Designing a nanobody against an MqsA family antitoxin

The surface this nanobody covers is made of a pair of strands and their neighbouring loops on a type II toxin-antitoxin system MqsA family antitoxin from Chloroflexota. The structures and binding effects described here are computed estimates, and only experiments could confirm them.

Target sequence: MKCLYCGGALKRGKTSYTVNRKGYHLIIDEVPAWICEQCGEVMFDESVIEAIQEIIREVDSRVEVLAPAFA

Starting nanobody: QVQLVESGGGSVQAGGSLRLSCAASGSSSTPAVMGWYRQAPGKQRELVAAIPIDGTPHYADFVKGRFTISRDNAKNTVYLQMNSLKPEDTAVYYCKAVVADEDDGDLLYVYWGQGTQVTVSS

Backbone model:
């Protein structure tokens, strides 16, 4: 698989993934990724994206309990 | 535990210049790639420039000709010379380093700096 940005070779690696949403900021460390050895661009497998989205859904649910509600 | 320390951000008028620096510490090896990204409010973080260990730079199409990336491998430091700055260049600029695992050279790790603000007034 080649880098979509520069055409360079991809290697397996890990990166932090930052989520910035209303009510919280989340950093997920050591997320598995494909990383371009030429330009450093990061790509994620679909299964990794799905896992991150599940985490976000769980955190969103928990943060809603903490957020003020309109009466 | 690689740490990235950015410097050189600030405010300038349109047409001005700034030079960003970022030093990587805590790495036993020279980073395979160093680079700069930026994020303006409400936008996704985007690549500005990257430079692998062999020194061949890669630029985003929108900054080619105005910005120059360079690195000093002995100091694990990357620089971004930004000339002819425009108001649309206003963003937080983040340093990035890609470091190979000491035990498995085919495994890469990405590290980010905390960011430095660049503001270009019209």
């Amino acid at each position: 698989m080649k880098c979509l940005y520069c055409g360079g070779a991809l290697k397996r690696g890990k990166t932090s993934y930052t989520v910035n949403r209303k009510g919280y900021h989340l950093i997920i460390d050591e997320v598995p990724a494909w990383i371009c050895e030429q330009c450093g661009e990061v790509m994620f497998d679909e299964s990794v994206i799905e896992a991150i989205q599940e985490i976000i859904r769980e955190v969103d649910s928990r943060v809603e309990v903490l957020a003020p509600a309109f009466a | 535990q690689v740490q990235l320390v950015e410097s050189g951000g600030g405010s300038v008028q349109a047409g001005g210049s700034l030079r960003l620096s970022c030093a990587a510490s805590g790495s036993s090896s020279t980073p395979a790639v160093m680079g700069w990204y930026r994020q303006a409010p409400g936008k996704q973080r985007e690549l500005v420039a990257a430079i692998p260990i062999d020194g061949t730079p890669h630029y985003a199409d929108f900054v080619k000709g105005r910005f120059t990336i360079s690195r000093d491998n002995a100091k694990n430091t990357v620089y971004l010379q930004m000339n002819s700055l425009k108001p649309e260049d206003t963003a937080v600029y983040y340093c990035k380093a890609v470091v190979a695992d000491e035990d498995d050279g085919d495994l890469l790790y990405v590290y980010w700096g905390q960011g430095t603000q660049v503001t270009v007034s019209s």

Residues are numbered sequentially along each chain, without an antibody numbering scheme. The nanobody's CDR3 loop runs along the target's K11 to T15 strand and reaches I35 on the other strand. CDR1 and CDR2 meet the loop around target Q38 and C39, and the framework touches target E41. Each step edits the nanobody and is compared with the working design, the best so far.

Q: Would V98→Y, in CDR3, tighten or loosen the grip on the target?

A: Loosen it, the prediction says. Valine packs against target I35, but with tyrosine no reliable binding pose emerges. The ring may be too large for the space. V98 stays.

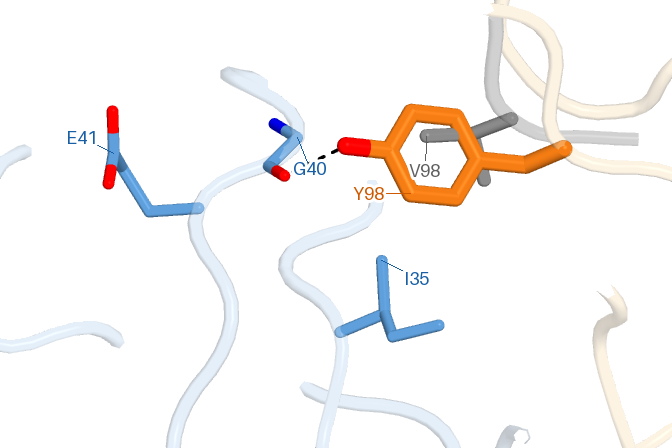
V98→Y beside target I35, G40 and E41, with the old side chain gray, the new one orange and target residues blue. Each close-up shows one of several predicted models, with close polar atoms joined by dashes; the text goes by what most predictions agree on, which may be fewer bonds.

Q: How would K96→L and D106→L, both in CDR3, affect complex formation?

A: Complex formation is predicted to be disfavoured. K96 hydrogen-bonds to the backbone of target G40, and D106 forms a salt bridge with target K11. Leucine's side chain can do neither, and the variant has no dependable pose. Either loss could be responsible, and both edits are dropped.

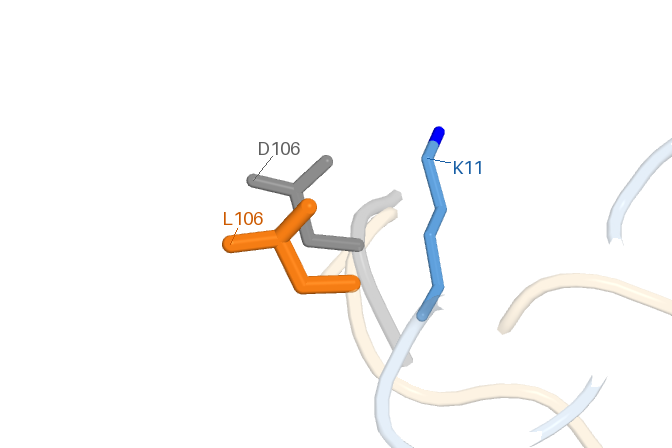
D106→L near target K11, with the variant laid onto the earlier design's pose.

Q: Are A50→E in CDR2 and Y109→E in CDR3 together likely to strengthen binding?

A: No, they are predicted to weaken it. A50 rests on target C39 and Y109 on target K14. With both glutamates the complex cannot be modelled with confidence, and this step alone cannot separate their effects. The pair is set aside.

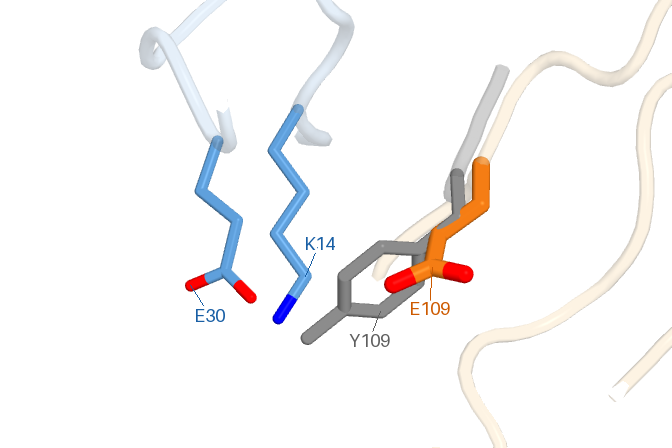
Y109→E with target K14 and E30.

Q: Does V110→R, in CDR3, make for a tighter or a looser hold?

A: A looser one is expected. V110 shares a backbone hydrogen bond with target K14 and packs on T15 and I35, whereas the arginine variant finds no clear placement. Its length, or its positive charge near a lysine-bearing strand, may be the obstacle. The edit is discarded.

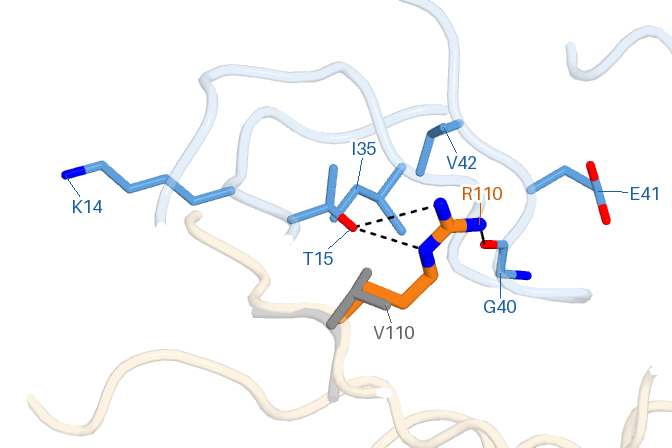
V110→R among target K14, T15, I35, G40, E41 and V42.

Q: What does L108→V, in CDR3, do to complex formation?

A: It is predicted to disfavour it. L108 lies against target K11 and I35 while its backbone hydrogen-bonds with those of R12 and K14. Valine leaves the pose uncertain, perhaps because it is too short to reach the same packing partners. Leucine remains.

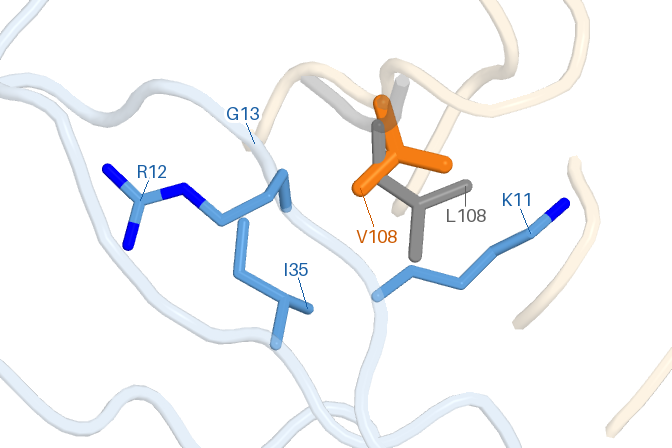
L108→V with target K11, R12, G13 and I35.

Q: Is L108→I likely to strengthen binding?

A: No, the prediction is weaker binding. Isoleucine matches leucine in size and oiliness but branches nearer the backbone, and it yields no trustworthy pose. This suggests that the fit against target K11 and I35 depends on shape. The working design is unchanged.

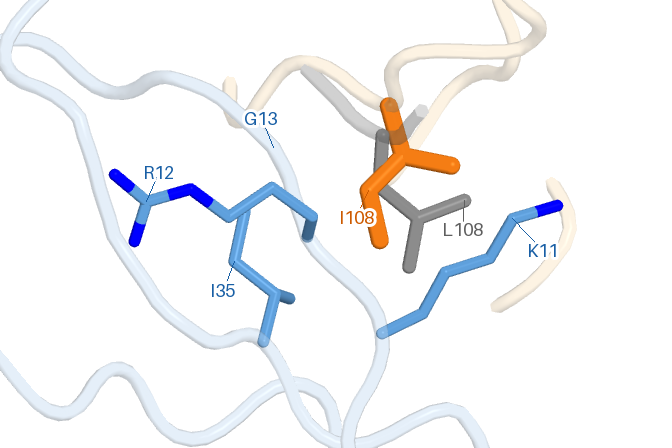
L108→I with target K11, R12, G13 and I35.

Q: Would L107→T, in CDR3, tighten or loosen the grip?

A: Neither, going by the prediction. Leucine packs on target R12 and G13, and the smaller threonine only grazes them. Leucine's contact therefore seems to contribute little. With nothing gained, the edit is not kept.

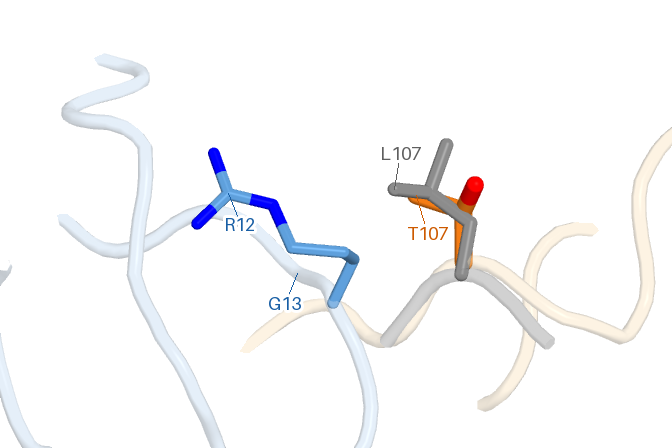
L107→T next to target R12 and G13.

Q: How does complex formation respond to D106→W with L108→A?

A: It is predicted to be disfavoured. Tryptophan cannot make the salt bridge to target K11, and alanine removes most of the side chain that packs on K11 and I35. No convincing pose remains. The blame cannot be divided between the edits, and neither is kept.

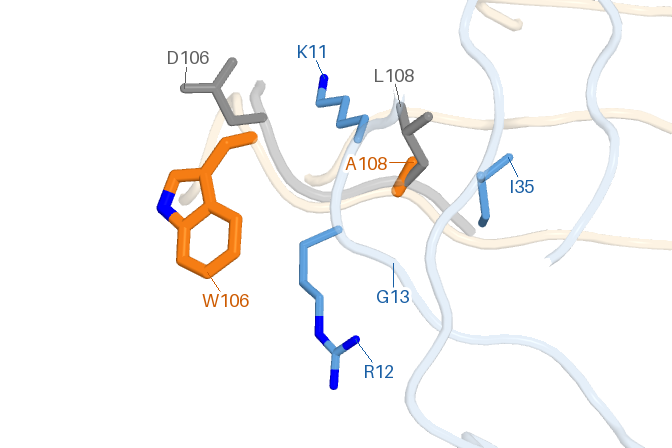
L108→A and D106→W with target K11, R12, G13 and I35.

Q: Is V98→W likely to improve binding?

A: No, it is expected to weaken it. Valine's compact contact with target I35 gives way to an unsettled pose, as it does with tyrosine. The two aromatic results together suggest limited room here. V98 stays.

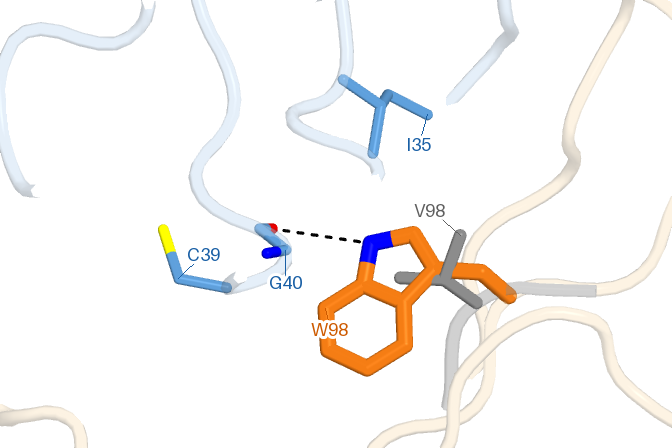
V98→W beside target I35, C39 and G40.

Q: Would Y109→P firm up or loosen the hold on the target?

A: Loosen it, as modelled. Tyrosine leans on target K14, while the proline variant has no reliable placement. Proline restricts the backbone, so it plausibly distorts the stretch where binder L108 and V110 pair with the target strand. The edit is dropped.

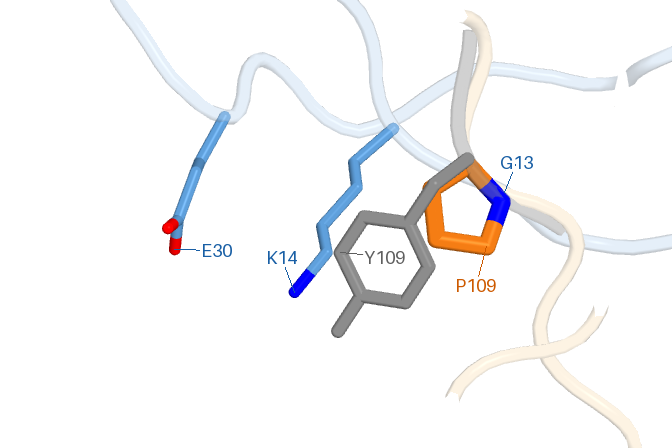
Y109→P near target G13, K14 and E30.

Q: What is the outcome of L107→F for complex formation?

A: Complex formation is predicted to be favoured. Phenylalanine keeps leucine's packing on target R12 and G13 and extends it to K14. Glycine has no side chain, so a flat ring can probably lie close over the strand, between the long arginine and lysine. F107 enters the working design.

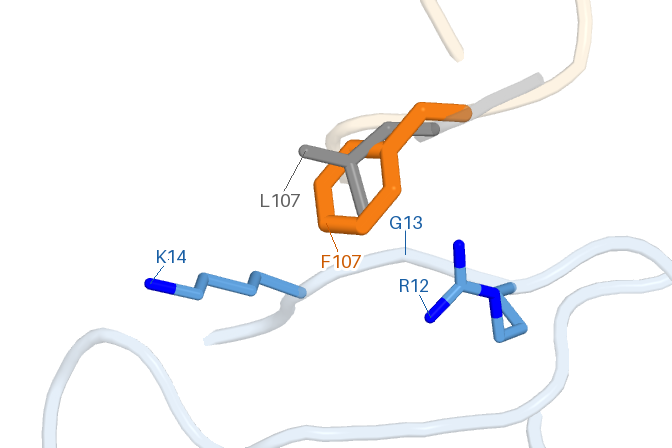
L107→F with target R12, G13 and K14.

Q: With F107 in place, is L108→I likely to strengthen binding?

A: No, it is predicted to weaken it greatly. Leucine again packs on target K11 and I35 and pairs with the R12 and K14 backbone, and isoleucine again gives no dependable pose. The new neighbour evidently does not relax the preference, so L108 stays.

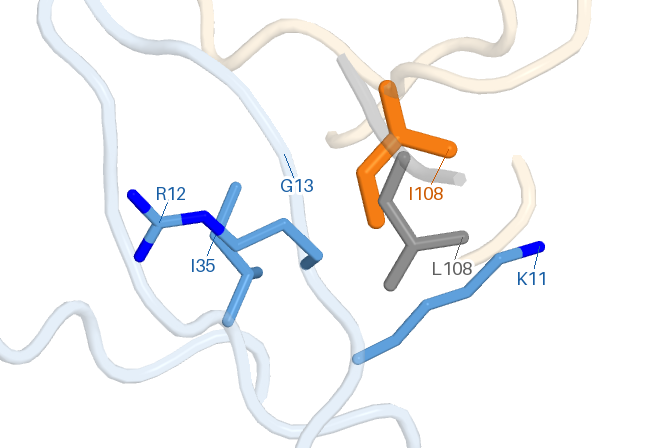
L108→I with target K11, R12, G13 and I35.

Q: Would D106→Y tighten or loosen the grip?

A: Loosen it sharply, according to the prediction. Aspartate both packs against target K11 and forms a salt bridge with it. With neutral, bulky tyrosine the pose becomes uncertain. This edit isolates position 106 and suggests that its charge, its small size or both matter. D106 is retained.

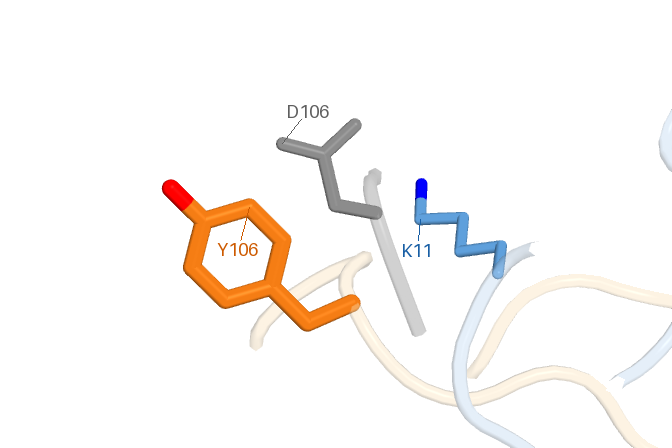
D106→Y near target K11.

Q: How would H58→W, in CDR2, affect complex formation?

A: It is predicted to disfavour it. Histidine touches target C6 and C39, whereas tryptophan keeps C6 but loses C39. The larger ring system apparently sits less well against these cysteines. H58 remains.

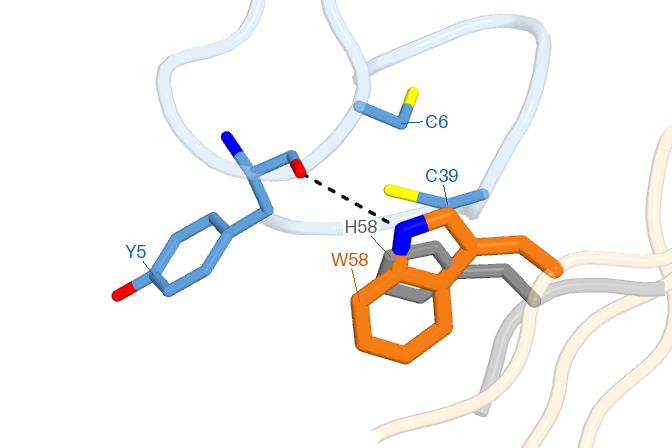
H58→W with target Y5, C6 and C39.

Q: Are D103→Y and Y109→E, both in CDR3, likely to strengthen binding?

A: Yes, stronger binding is predicted. E109 still packs on target K14, as tyrosine does, and adds a salt bridge to it. Position 103 has no lasting target contact before or after. The salt bridge is a plausible explanation, but an indirect effect of Y103 cannot be excluded. The result also casts suspicion on A50→E in the earlier pairing, although the surrounding design differs. Both edits are carried forward.

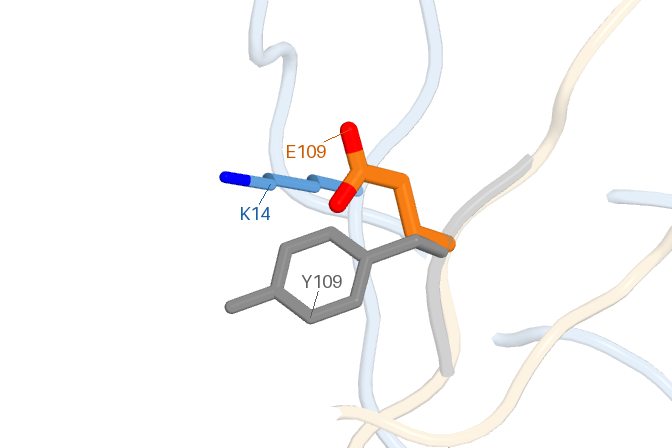
Y109→E with target K14.

Q: Would V110→D tighten or loosen the hold?

A: Tighten it, the prediction says. Aspartate hydrogen-bonds to target T15, while valine's packing on T15 and I35 and its backbone bond to K14 are no longer seen. The contacts alone do not explain why this trade pays. Set beside the arginine result, it suggests that a short, acidic side chain suits this spot near the positively charged strand. D110 joins the working design.

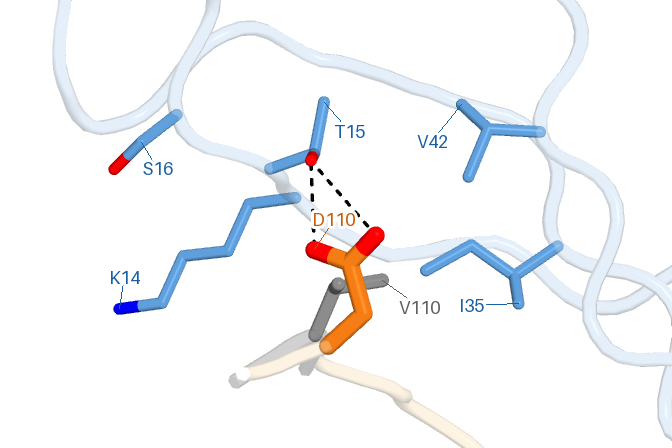
V110→D among target K14, T15, S16, I35 and V42.

Q: What happens to complex formation with D54→W in CDR2 and L108→E in CDR3?

A: It is predicted to be strongly disfavoured. D54 only brushes target Q38, whereas L108 packs on K11 and I35 and pairs with the strand's backbone. The variant has no credible pose. A charge against oily I35 is the likelier cause, given the other results at 108, but tryptophan may contribute. Both edits are discarded.

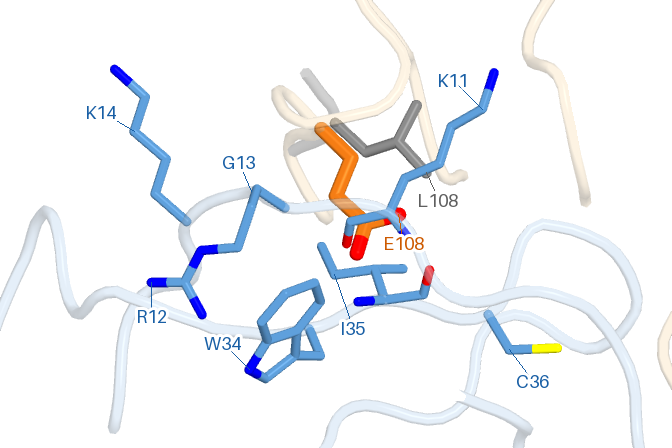
L108→E with target K11, R12, G13, K14, W34, I35 and C36, with the variant laid onto the earlier design's pose.

Q: Is G105→P, in CDR3, likely to strengthen binding?

A: No, it is predicted to be about neutral. Glycine and proline alike make only glancing contact with target K11. The loop seems to tolerate stiffening here without benefiting from it, so G105 stays.

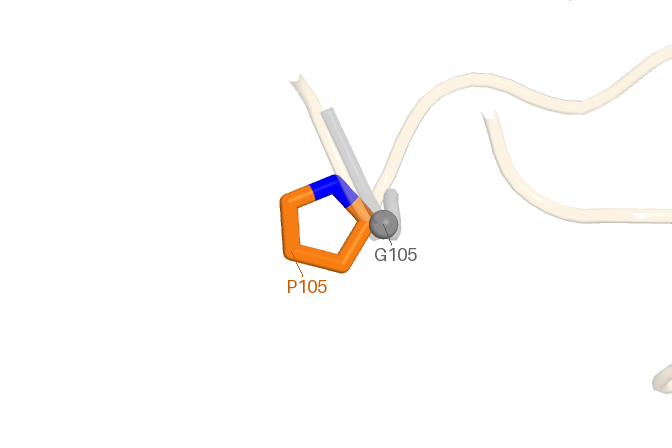
G105→P, with no target residue close enough to be drawn.

Q: Would T30→S, in CDR1, tighten or loosen the grip?

A: Neither is expected. Threonine and serine both lack a steady contact with the target, so removing a methyl group probably changes little at the interface. T30 is kept.

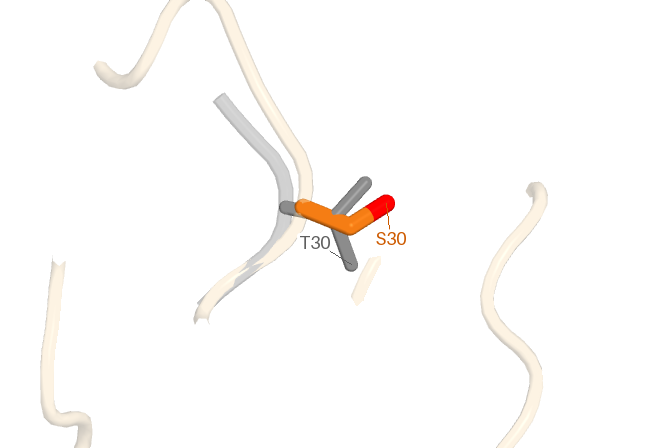
T30→S, with no target residue near enough to be drawn.

The best design overall carries D103→Y, L107→F, Y109→E and V110→D. It is predicted to bind far better than the starting nanobody, and its interface is modelled with confidence.

Final nanobody: QVQLVESGGGSVQAGGSLRLSCAASGSSSTPAVMGWYRQAPGKQRELVAAIPIDGTPHYADFVKGRFTISRDNAKNTVYLQMNSLKPEDTAVYYCKAVVADEYDGDFLEDYWGQGTQVTVSS

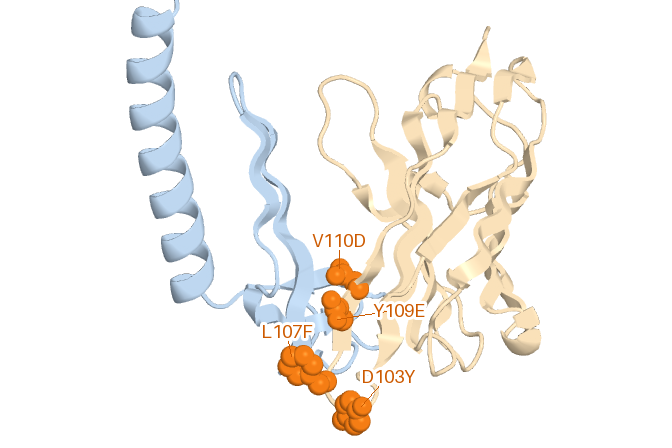
The whole final complex, with the target pale blue, the binder pale orange and the side chains that differ from the start as orange spheres.

What the predictions favour for this target is, above all, a CDR3 that runs along the K11 to T15 strand with a well-fitted hydrophobic centre and acidic flanks. At the centre, binder L108 packs on target K11 and I35 and pairs with the strand's backbone, while an aromatic ring at 107 covers R12, G13 and K14. On the flanks, binder D106 forms a salt bridge with K11, E109 forms one with K14, and D110 hydrogen-bonds to T15. The case for E109 is less certain, since it arrives together with Y103 and lies close to the like charge of target E30.

Elsewhere, the predictions favour keeping a compact valine at binder 98 against target I35 and histidine at 58 against C6 and C39. Binder K96, which bonds to the G40 backbone, and the small A50 on C39 are prudent to keep, though each is changed only as part of a pair. Binder V33 and P52 on the loop around target Q38, Y37 on E41, and L47 on Y5 and E41 complete the final interface but are untested.

The predictions argue against large aromatics at binder 58, 98 and 106, proline at 109, arginine at 110, and replacing L108 even with its closest chemical relatives.